The target is the cupin domain-containing protein from Leyella lascolaii.

Target sequence: MRKADLNSIAPQPTSHGCGMKRVLVSNGDVSSPVTQIAVTSLVKGERTGRHSHPTMDEFFLVRRGSIRITVGEDTEVFGADGFVSVPAGTAHEMEAVTDCEILTIGCAVV

Starting binder sequence: SREKVERLLKLVEKFFEPFEEAGEILELVKQGKKEEALELMEKVGKEHPSEIDEGEFQFLYRRVKNA

Here is the predicted structure of the unmutated complex.
């Protein structure tokens, strides 16, 4: 059994130059193609910039606050319990509309 | 198996396509020169931290290492 208390995990910087994350699962912890499960926090106005993951699908569930997410050419604002998936190779970007918290799941294409 | 190697090579090519080192990495993996491939992959990962997702990279790194 792998377990954690999210409130006990020290935040670390994301690779996007903004935002903090608390990693629940890394690829080394599992035998599946899960690359990471983390909770990402953004402060109002923070942006990840447009990017893509050529070999990884991503899934985002908003835990609190609201965030503008662009997938390809489609933009939508997501609030709590909002969910979006981003297929591997699809360009996307995010902008925090308020302070927000997102469950982020990465899964490699095999 | 040959099918698994071919899938791995496609992933490597796709992941590293934006970088100058892509062709060299792909060739090293094709030749079974794992240590040289991994070393070059690590160099690219360290040079491009904002362009490379660490989790995506580590998954591919392990696949090459264990190939």
């Amino acid at each position: 059994m792998r377990k954690a208390d999210l409130n006990s995990i020290a935040p670390q910087p994301t690779s996007h130059g903004c935002g903090m994350k608390r990693v629940l699962v890394s690829n080394g912890d599992v035998s599946s193609p899960v690359t990471q499960i983390a909770v990402t926090s953004l402060v109002k106005g923070e942006r990840t910039g447009r990017h893509s993951h050529p070999t990884m699908d991503e899934f985002f569930l908003v835990r609190r606050g609201s965030i503008r997410i662009t997938v390809g050419e489609d933009t939508e604002v997501f609030g709590a319990d909002g969910f979006v998936s981003v297929p591997a190779g699809t360009a996307h970007e995010m902008e925090a509309v308020t302070d927000c918290e997102i469950l982020t799941i990465g899964c490699a294409v095999v | 198996s040959r099918e698994k190697v071919e899938r791995l090579l496609k992933l490597v090519e796709k992941f590293f396509e934006p970088f100058e080192e892509a062709g060299e990495i792909l060739e090293l993996v094709k030749q079974g020169k794992k240590e040289e491939a991994l070393e070059l992959m690590e160099k690219v990962g360290k040079e491009h931290p904002s362009e490379i997702d660490e989790g995506e990279f580590q998954f591919l790194y392990r696949r090459v290492k264990n190939a």

All structures and binding effects described here come from computational prediction, not from measurement.

## Step 1

Introduced into the binder, F15G and R62P give a predicted affinity that is severely compromised. In the parent, the best design so far, F15 in helix 1 grazes target P54 and T55, while R62 in helix 4 hydrogen-bonds to target N27. The variant has no reliable binding pose. Proline cannot donate that bond, and both new residues tend to destabilize helices, so either could be responsible.

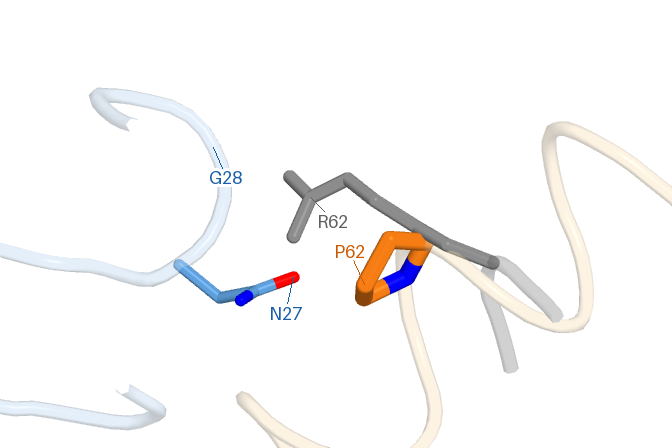
R62P near target N27 and G28, with the old side chain gray, the new one orange and target residues blue. Throughout, dashed lines are the polar contacts of just the one model drawn; the description keeps to bonds found in a majority of the models.

## Step 2

I'd call the combination of L11A, F15K, D53H and F59S a heavy loser for predicted binding. In the parent, L11 rests on target T55, the loop residue D53 on target H53 and M56, and F59 on target N27, P33, A108 and V110. No dependable pose remains. Shrinking L11 and F59 plausibly strips away nonpolar packing, though the four effects cannot be separated.

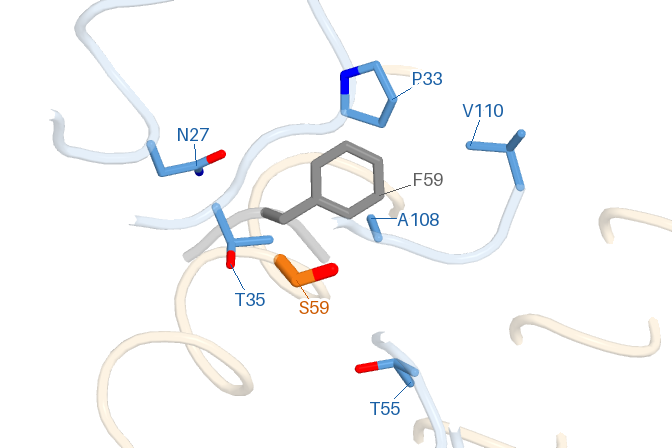
F59S with target N27, P33, T35, T55, A108 and V110.

## Step 3

The E56S/R62N variant is set against the parent, and its modelled binding is found to be inferior. Binder E56, in helix 4, lies against target H53, T55 and M56, hydrogen-bonding to the T55 side chain and the backbone of T55 and M56. Serine and asparagine are polar but may be too short to reach their predecessors' partners. The variant cannot be placed with confidence.

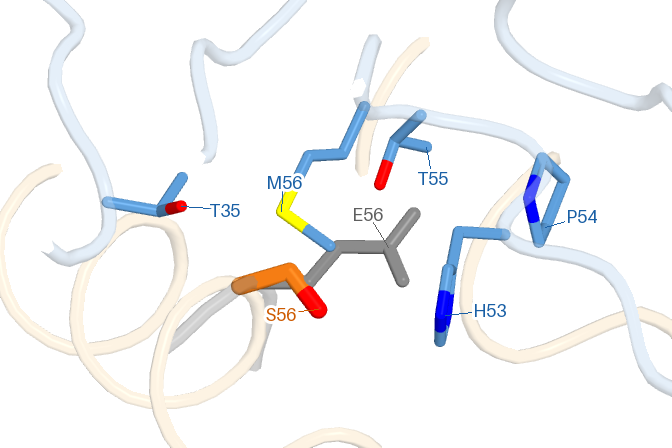
E56S with target T35, H53, P54, T55 and M56.

## Step 4

The predicted affinity of the K14E/R62L variant comes out behind the parent's. Position 14 only brushes target P54 and T55 with either side chain. L62 loses the hydrogen bond to target N27 and merely skims N27 and G28, while F59 gains packing on target T35. The lost bond is the likelier cause, although the charge reversal may contribute.

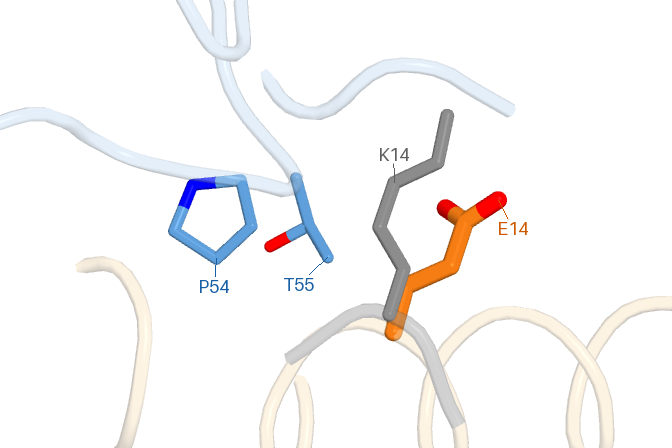
K14E beside target P54 and T55.

## Step 5

The set L11F, F15H, G55Y and R63L is worth a look, because it greatly impairs predicted binding. In the parent, binder G55 lightly touches target T35, and R63 lightly touches target V110. Larger rings at 11 and 55 could crowd the interface, but without a trustworthy pose that remains a guess.

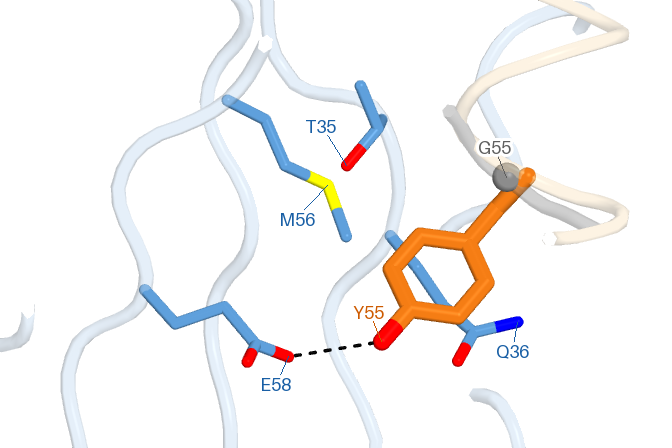
Binder G55Y with target T35, Q36, M56 and E58.

## Step 6

Introduced alone, E56M gives a computed affinity that is compromised, and no convincing pose emerges. Methionine is long and flexible like glutamate but lacks the carboxylate that accepts hydrogen bonds from target T55 and M56. This suggests that filling the space is not enough.

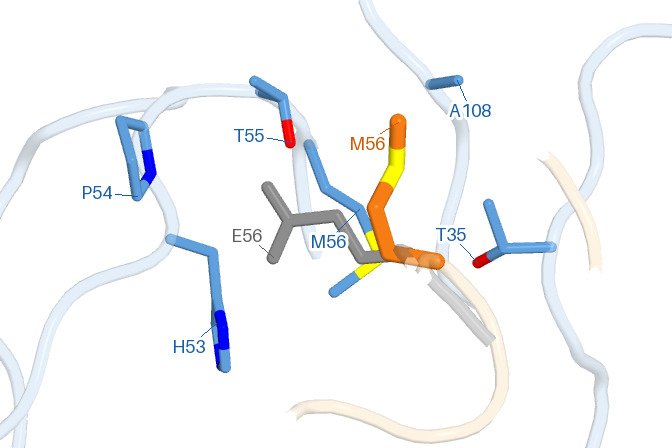
Binder E56M with target T35, H53, P54, T55, M56 and A108.

## Step 7

I'd call F15V with D53A a loser for predicted binding. Valine shrinks a side chain that only grazes the target, and alanine removes most of the one resting on target H53 and M56. The pose becomes uncertain. Lost packing at binder position 53 is a reasonable suspect, but the mutation is not tested alone.

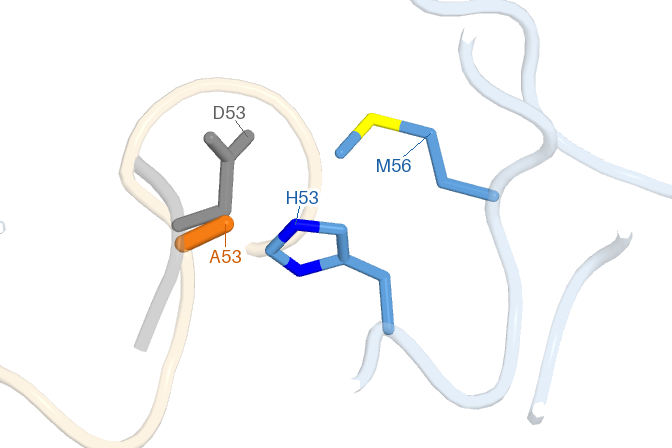
Binder D53A beside target H53 and M56.

## Step 8

The E56Y variant is set against the parent, and its predicted binding is found to be far inferior, with no settled pose. Tyrosine can hydrogen-bond, but its neutral hydroxyl sits on a bulky, rigid ring. It probably cannot reproduce the carboxylate's fit against the backbone of target T55 and M56.

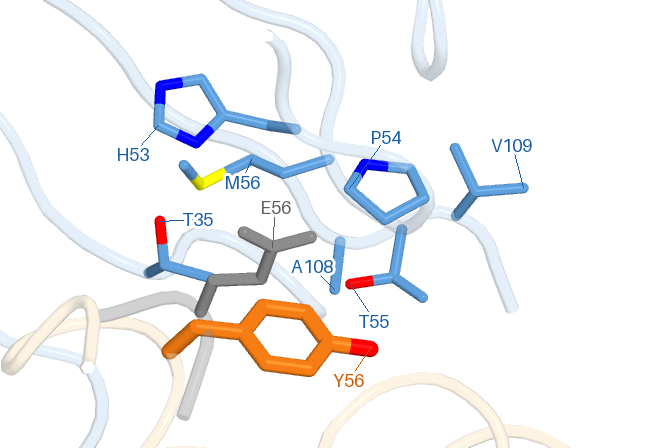
E56Y with target T35, H53, P54, T55, M56, A108 and V109.

## Step 9

The predicted affinity of the K10E variant comes out far ahead of the parent's. Neither residue at this helix 1 position keeps a steady target contact. Elsewhere, R7 now packs against target V110 and hydrogen-bonds to its backbone, and R62 adds a bond to the backbone of target N27. The effect looks indirect: glutamate may help position R7, about one helical turn away. K10E joins the parent.

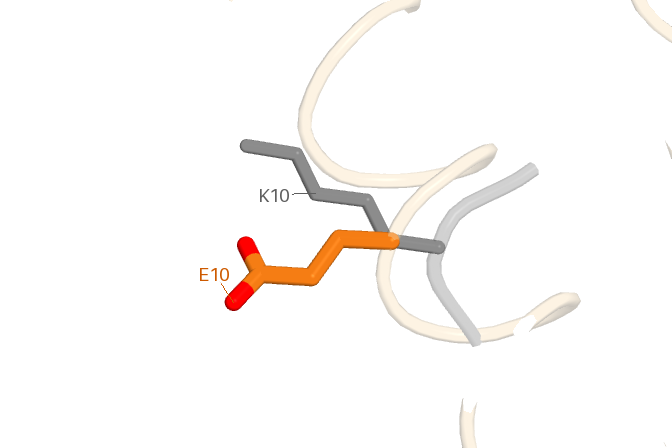
K10E, with no target residue close enough to be drawn.

## Step 10

The set R7K, K14I, E56K and F59K is worth a look, because it impairs modelled binding. The binder adopts a different pose. Position 7 moves from target V110 to P54 and T55, and I14 meets target N27, T35 and M56. K56 leaves the glutamate's site and hydrogen-bonds to target N27, V30, S32 and V34, while K59 retains only a faint touch on V110. These new contacts apparently do not make up for the old ones.

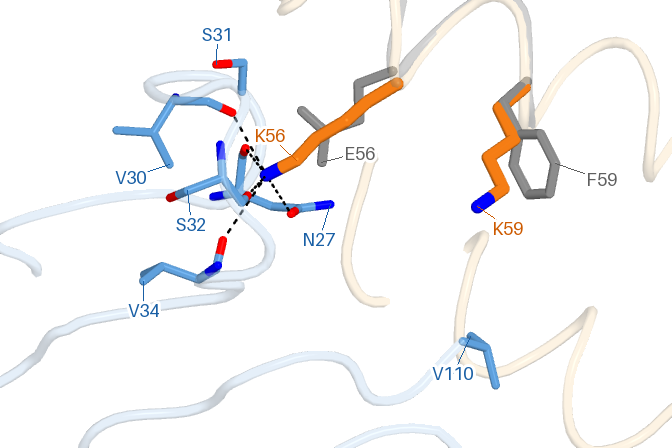
E56K and F59K with target N27, V30, S31, S32, V34 and V110, the old binder laid onto the new pose.

## Step 11

Introduced together, R62K and R63Q give a predicted affinity that is improved. K62 gives up the arginine's packing on target N27 but keeps its hydrogen bonds to that side chain and to the backbone of N27 and V30. Lysine is likewise a long, positive donor, which may explain the fit. Q63 drops a marginal contact with target V109 and V110, and binder Q58 gains packing on N27. Neither mutation can claim the gain alone, and both are carried forward.

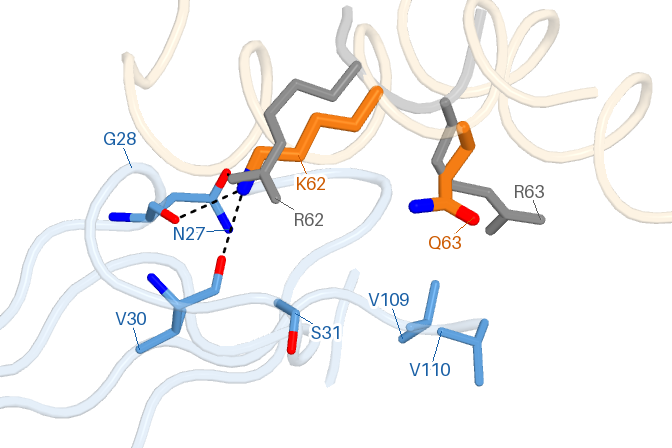
R62K and R63Q with target N27, G28, V30, S31, V109 and V110.

## Step 12

I'd call E56R a severe loser for predicted binding. No reliable pose survives. Arginine puts a longer, positive donor where glutamate accepts hydrogen bonds from target T55 and M56. Together with the methionine and tyrosine results, this points to a need for a well-placed acceptor.

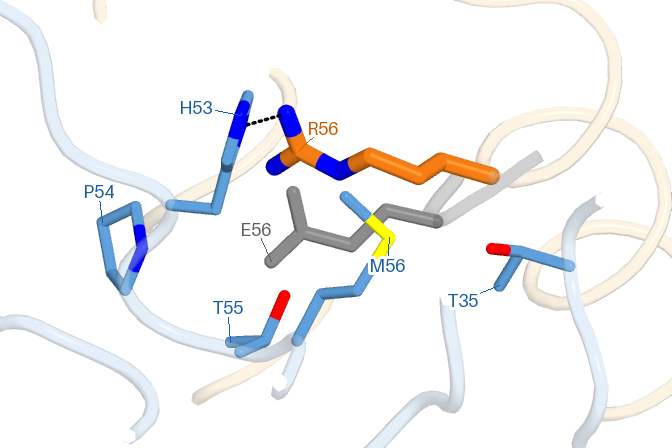
E56R with target T35, H53, P54, T55 and M56.

## Step 13

The R7K/K14H/D53F/E56K variant is set against the parent, and its computed binding is found to be much inferior. The mutations replace the arginine holding target V110, the aspartate on target M56 and the hydrogen-bonding glutamate, and no clear pose results. Losing E56 could suffice, so we learn little about the others.

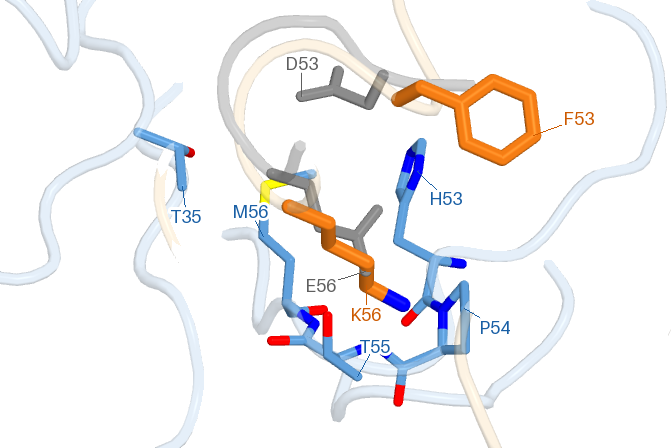
E56K and D53F with target T35, H53, P54, T55 and M56, the variant laid onto the parent's pose.

## Step 14

The predicted affinity of the F15L/K30R variant comes out about even with the parent's. Leucine grazes target P54 and T55 as phenylalanine does, so the ring seems dispensable. Position 30, in helix 2, has no lasting target contact either way. Binder L11 loses its packing on T55 at little apparent cost. The parent stays unchanged.

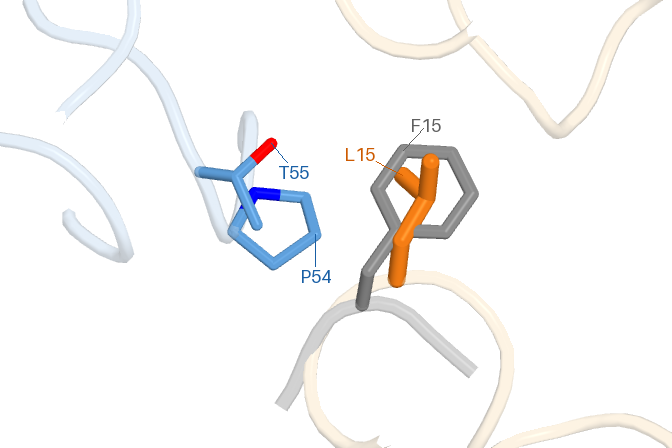
F15L beside target P54 and T55.

## Step 15

The set F15T, Q58R, F59I and K62Y is worth a look, because it sharply impairs predicted binding. In the parent, Q58, the backbone of F59 and K62 all engage target N27, while the F59 ring covers target P33, A108 and V110. The variant has no credible pose. Isoleucine may cover that patch poorly, and tyrosine is unlikely to reproduce lysine's bonds.

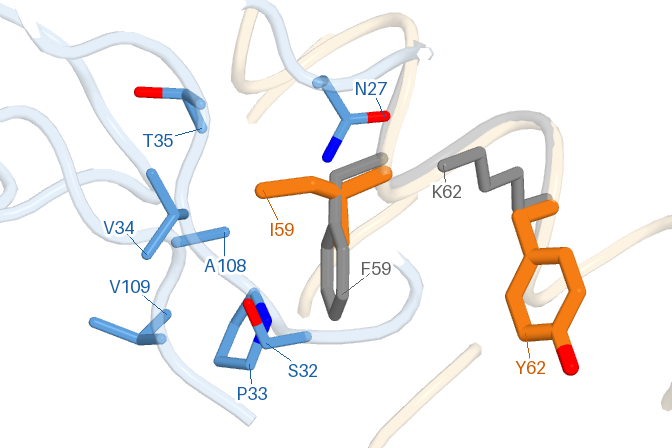
F59I and K62Y with target N27, S32, P33, V34, T35, A108 and V109, the variant laid onto the parent's pose.

## Step 16

Introduced into the binder, F15H, E56L, F59Y and K62L give an expected affinity that is badly compromised, with no dependable pose. The leucines cannot make the side-chain hydrogen bonds of E56 to target T55 and M56, or of K62 to target N27 and V30. Those losses could mask any effect of the modest F59Y change.

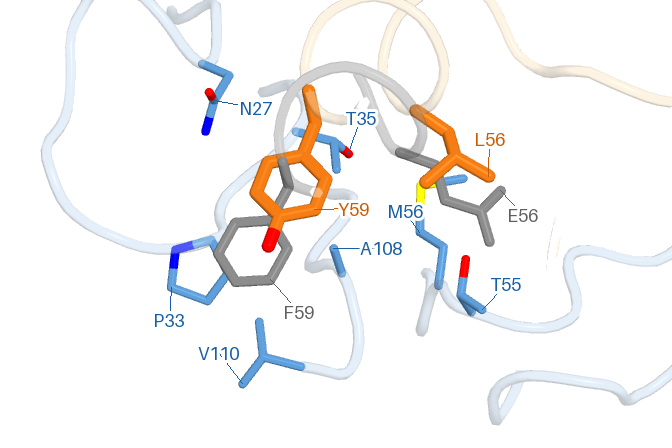
F59Y and E56L with target N27, P33, T35, T55, M56, A108 and V110.

## Step 17

I'd call the combination of E13G, F15L, E20K and K30R a winner for predicted binding. Positions 13 in helix 1, 20 in a loop and 30 have no steady target contact before or after, and L15 still only brushes target P54 and T55. Binder L11 gains packing on target V109. Since F15L with K30R is neutral in step 14, E13G or E20K probably matters, though the contacts do not show how. All four enter the parent.

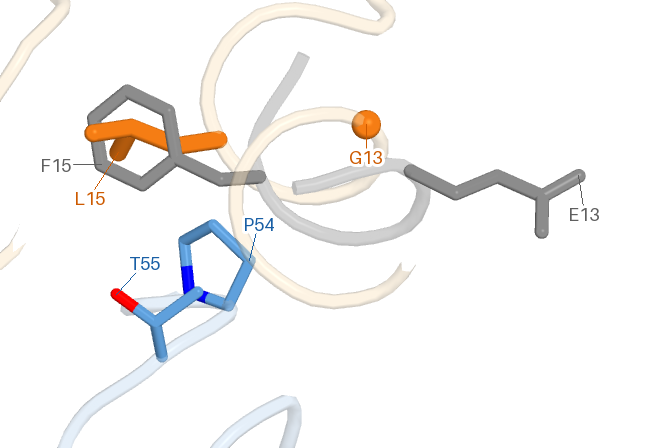
F15L and E13G, with target P54 and T55.

## Step 18

The R7L/K14T/G55Y/K62H variant is set against the parent, and its predicted binding is found to be far inferior. Contacts do appear: binder Y55 hydrogen-bonds to target Q12 and packs on K21, T35 and Q36, while T14 settles against target P54 and T55. However, L7 loses the bond to the target V110 backbone, and H62 loses those to the N27 and V30 backbone. Binder Q58's packing and F59's backbone bond to N27 also disappear. The added packing seems a poor trade for these polar contacts.

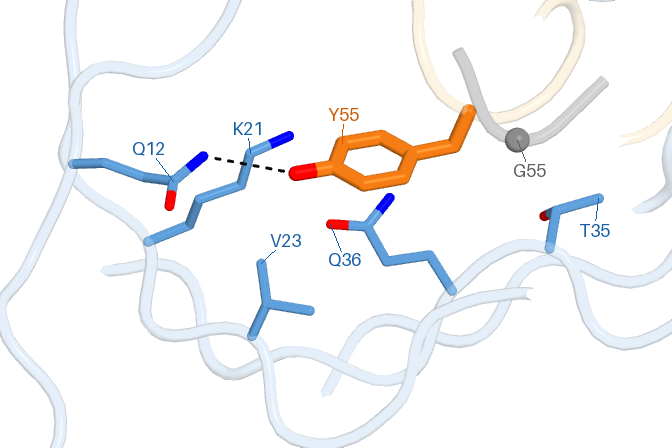
Binder G55Y with target Q12, K21, V23, T35 and Q36.

## What the target wants

The best design comes from step 17 and carries K10E, E13G, F15L, E20K, K30R, R62K and R63Q. Its interface is confidently modelled, and its predicted binding is far better than the starting binder's.

Final binder sequence: SREKVERLLELVGKLFEPFKEAGEILELVRQGKKEEALELMEKVGKEHPSEIDEGEFQFLYKQVKNA

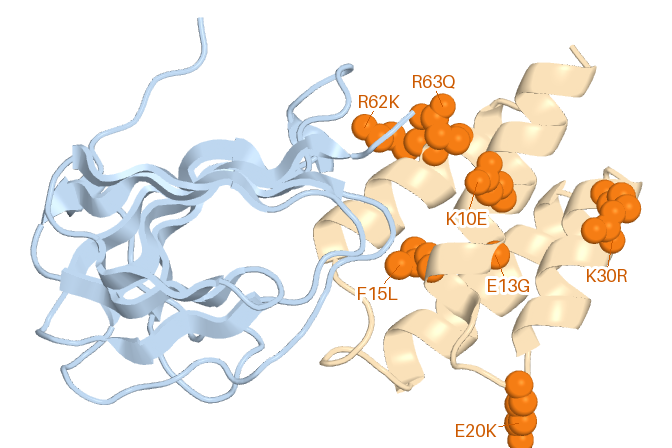
The final complex, with the target pale blue, the binder pale orange and side chains that differ from the start as orange spheres.

The predictions most clearly favor glutamate at binder position 56, hydrogen-bonding to target H53, T55 and M56. They also favor phenylalanine at 59 over target P33, A108 and V110, and a long, positive donor at 62 for target N27 and V30. Around these, R7 holds target V110, L11 packs on T55, V109 and V110, D53 rests on M56, and Q58 on N27. Apart from E56, these preferences rest on contacts and combined mutations.

Positions without steady target contact can matter too, as glutamate at 10 shows. The predictions argue against replacing E56, making position 62 nonpolar or aromatic, and adding bulk at binder position 55 at the expense of existing hydrogen bonds.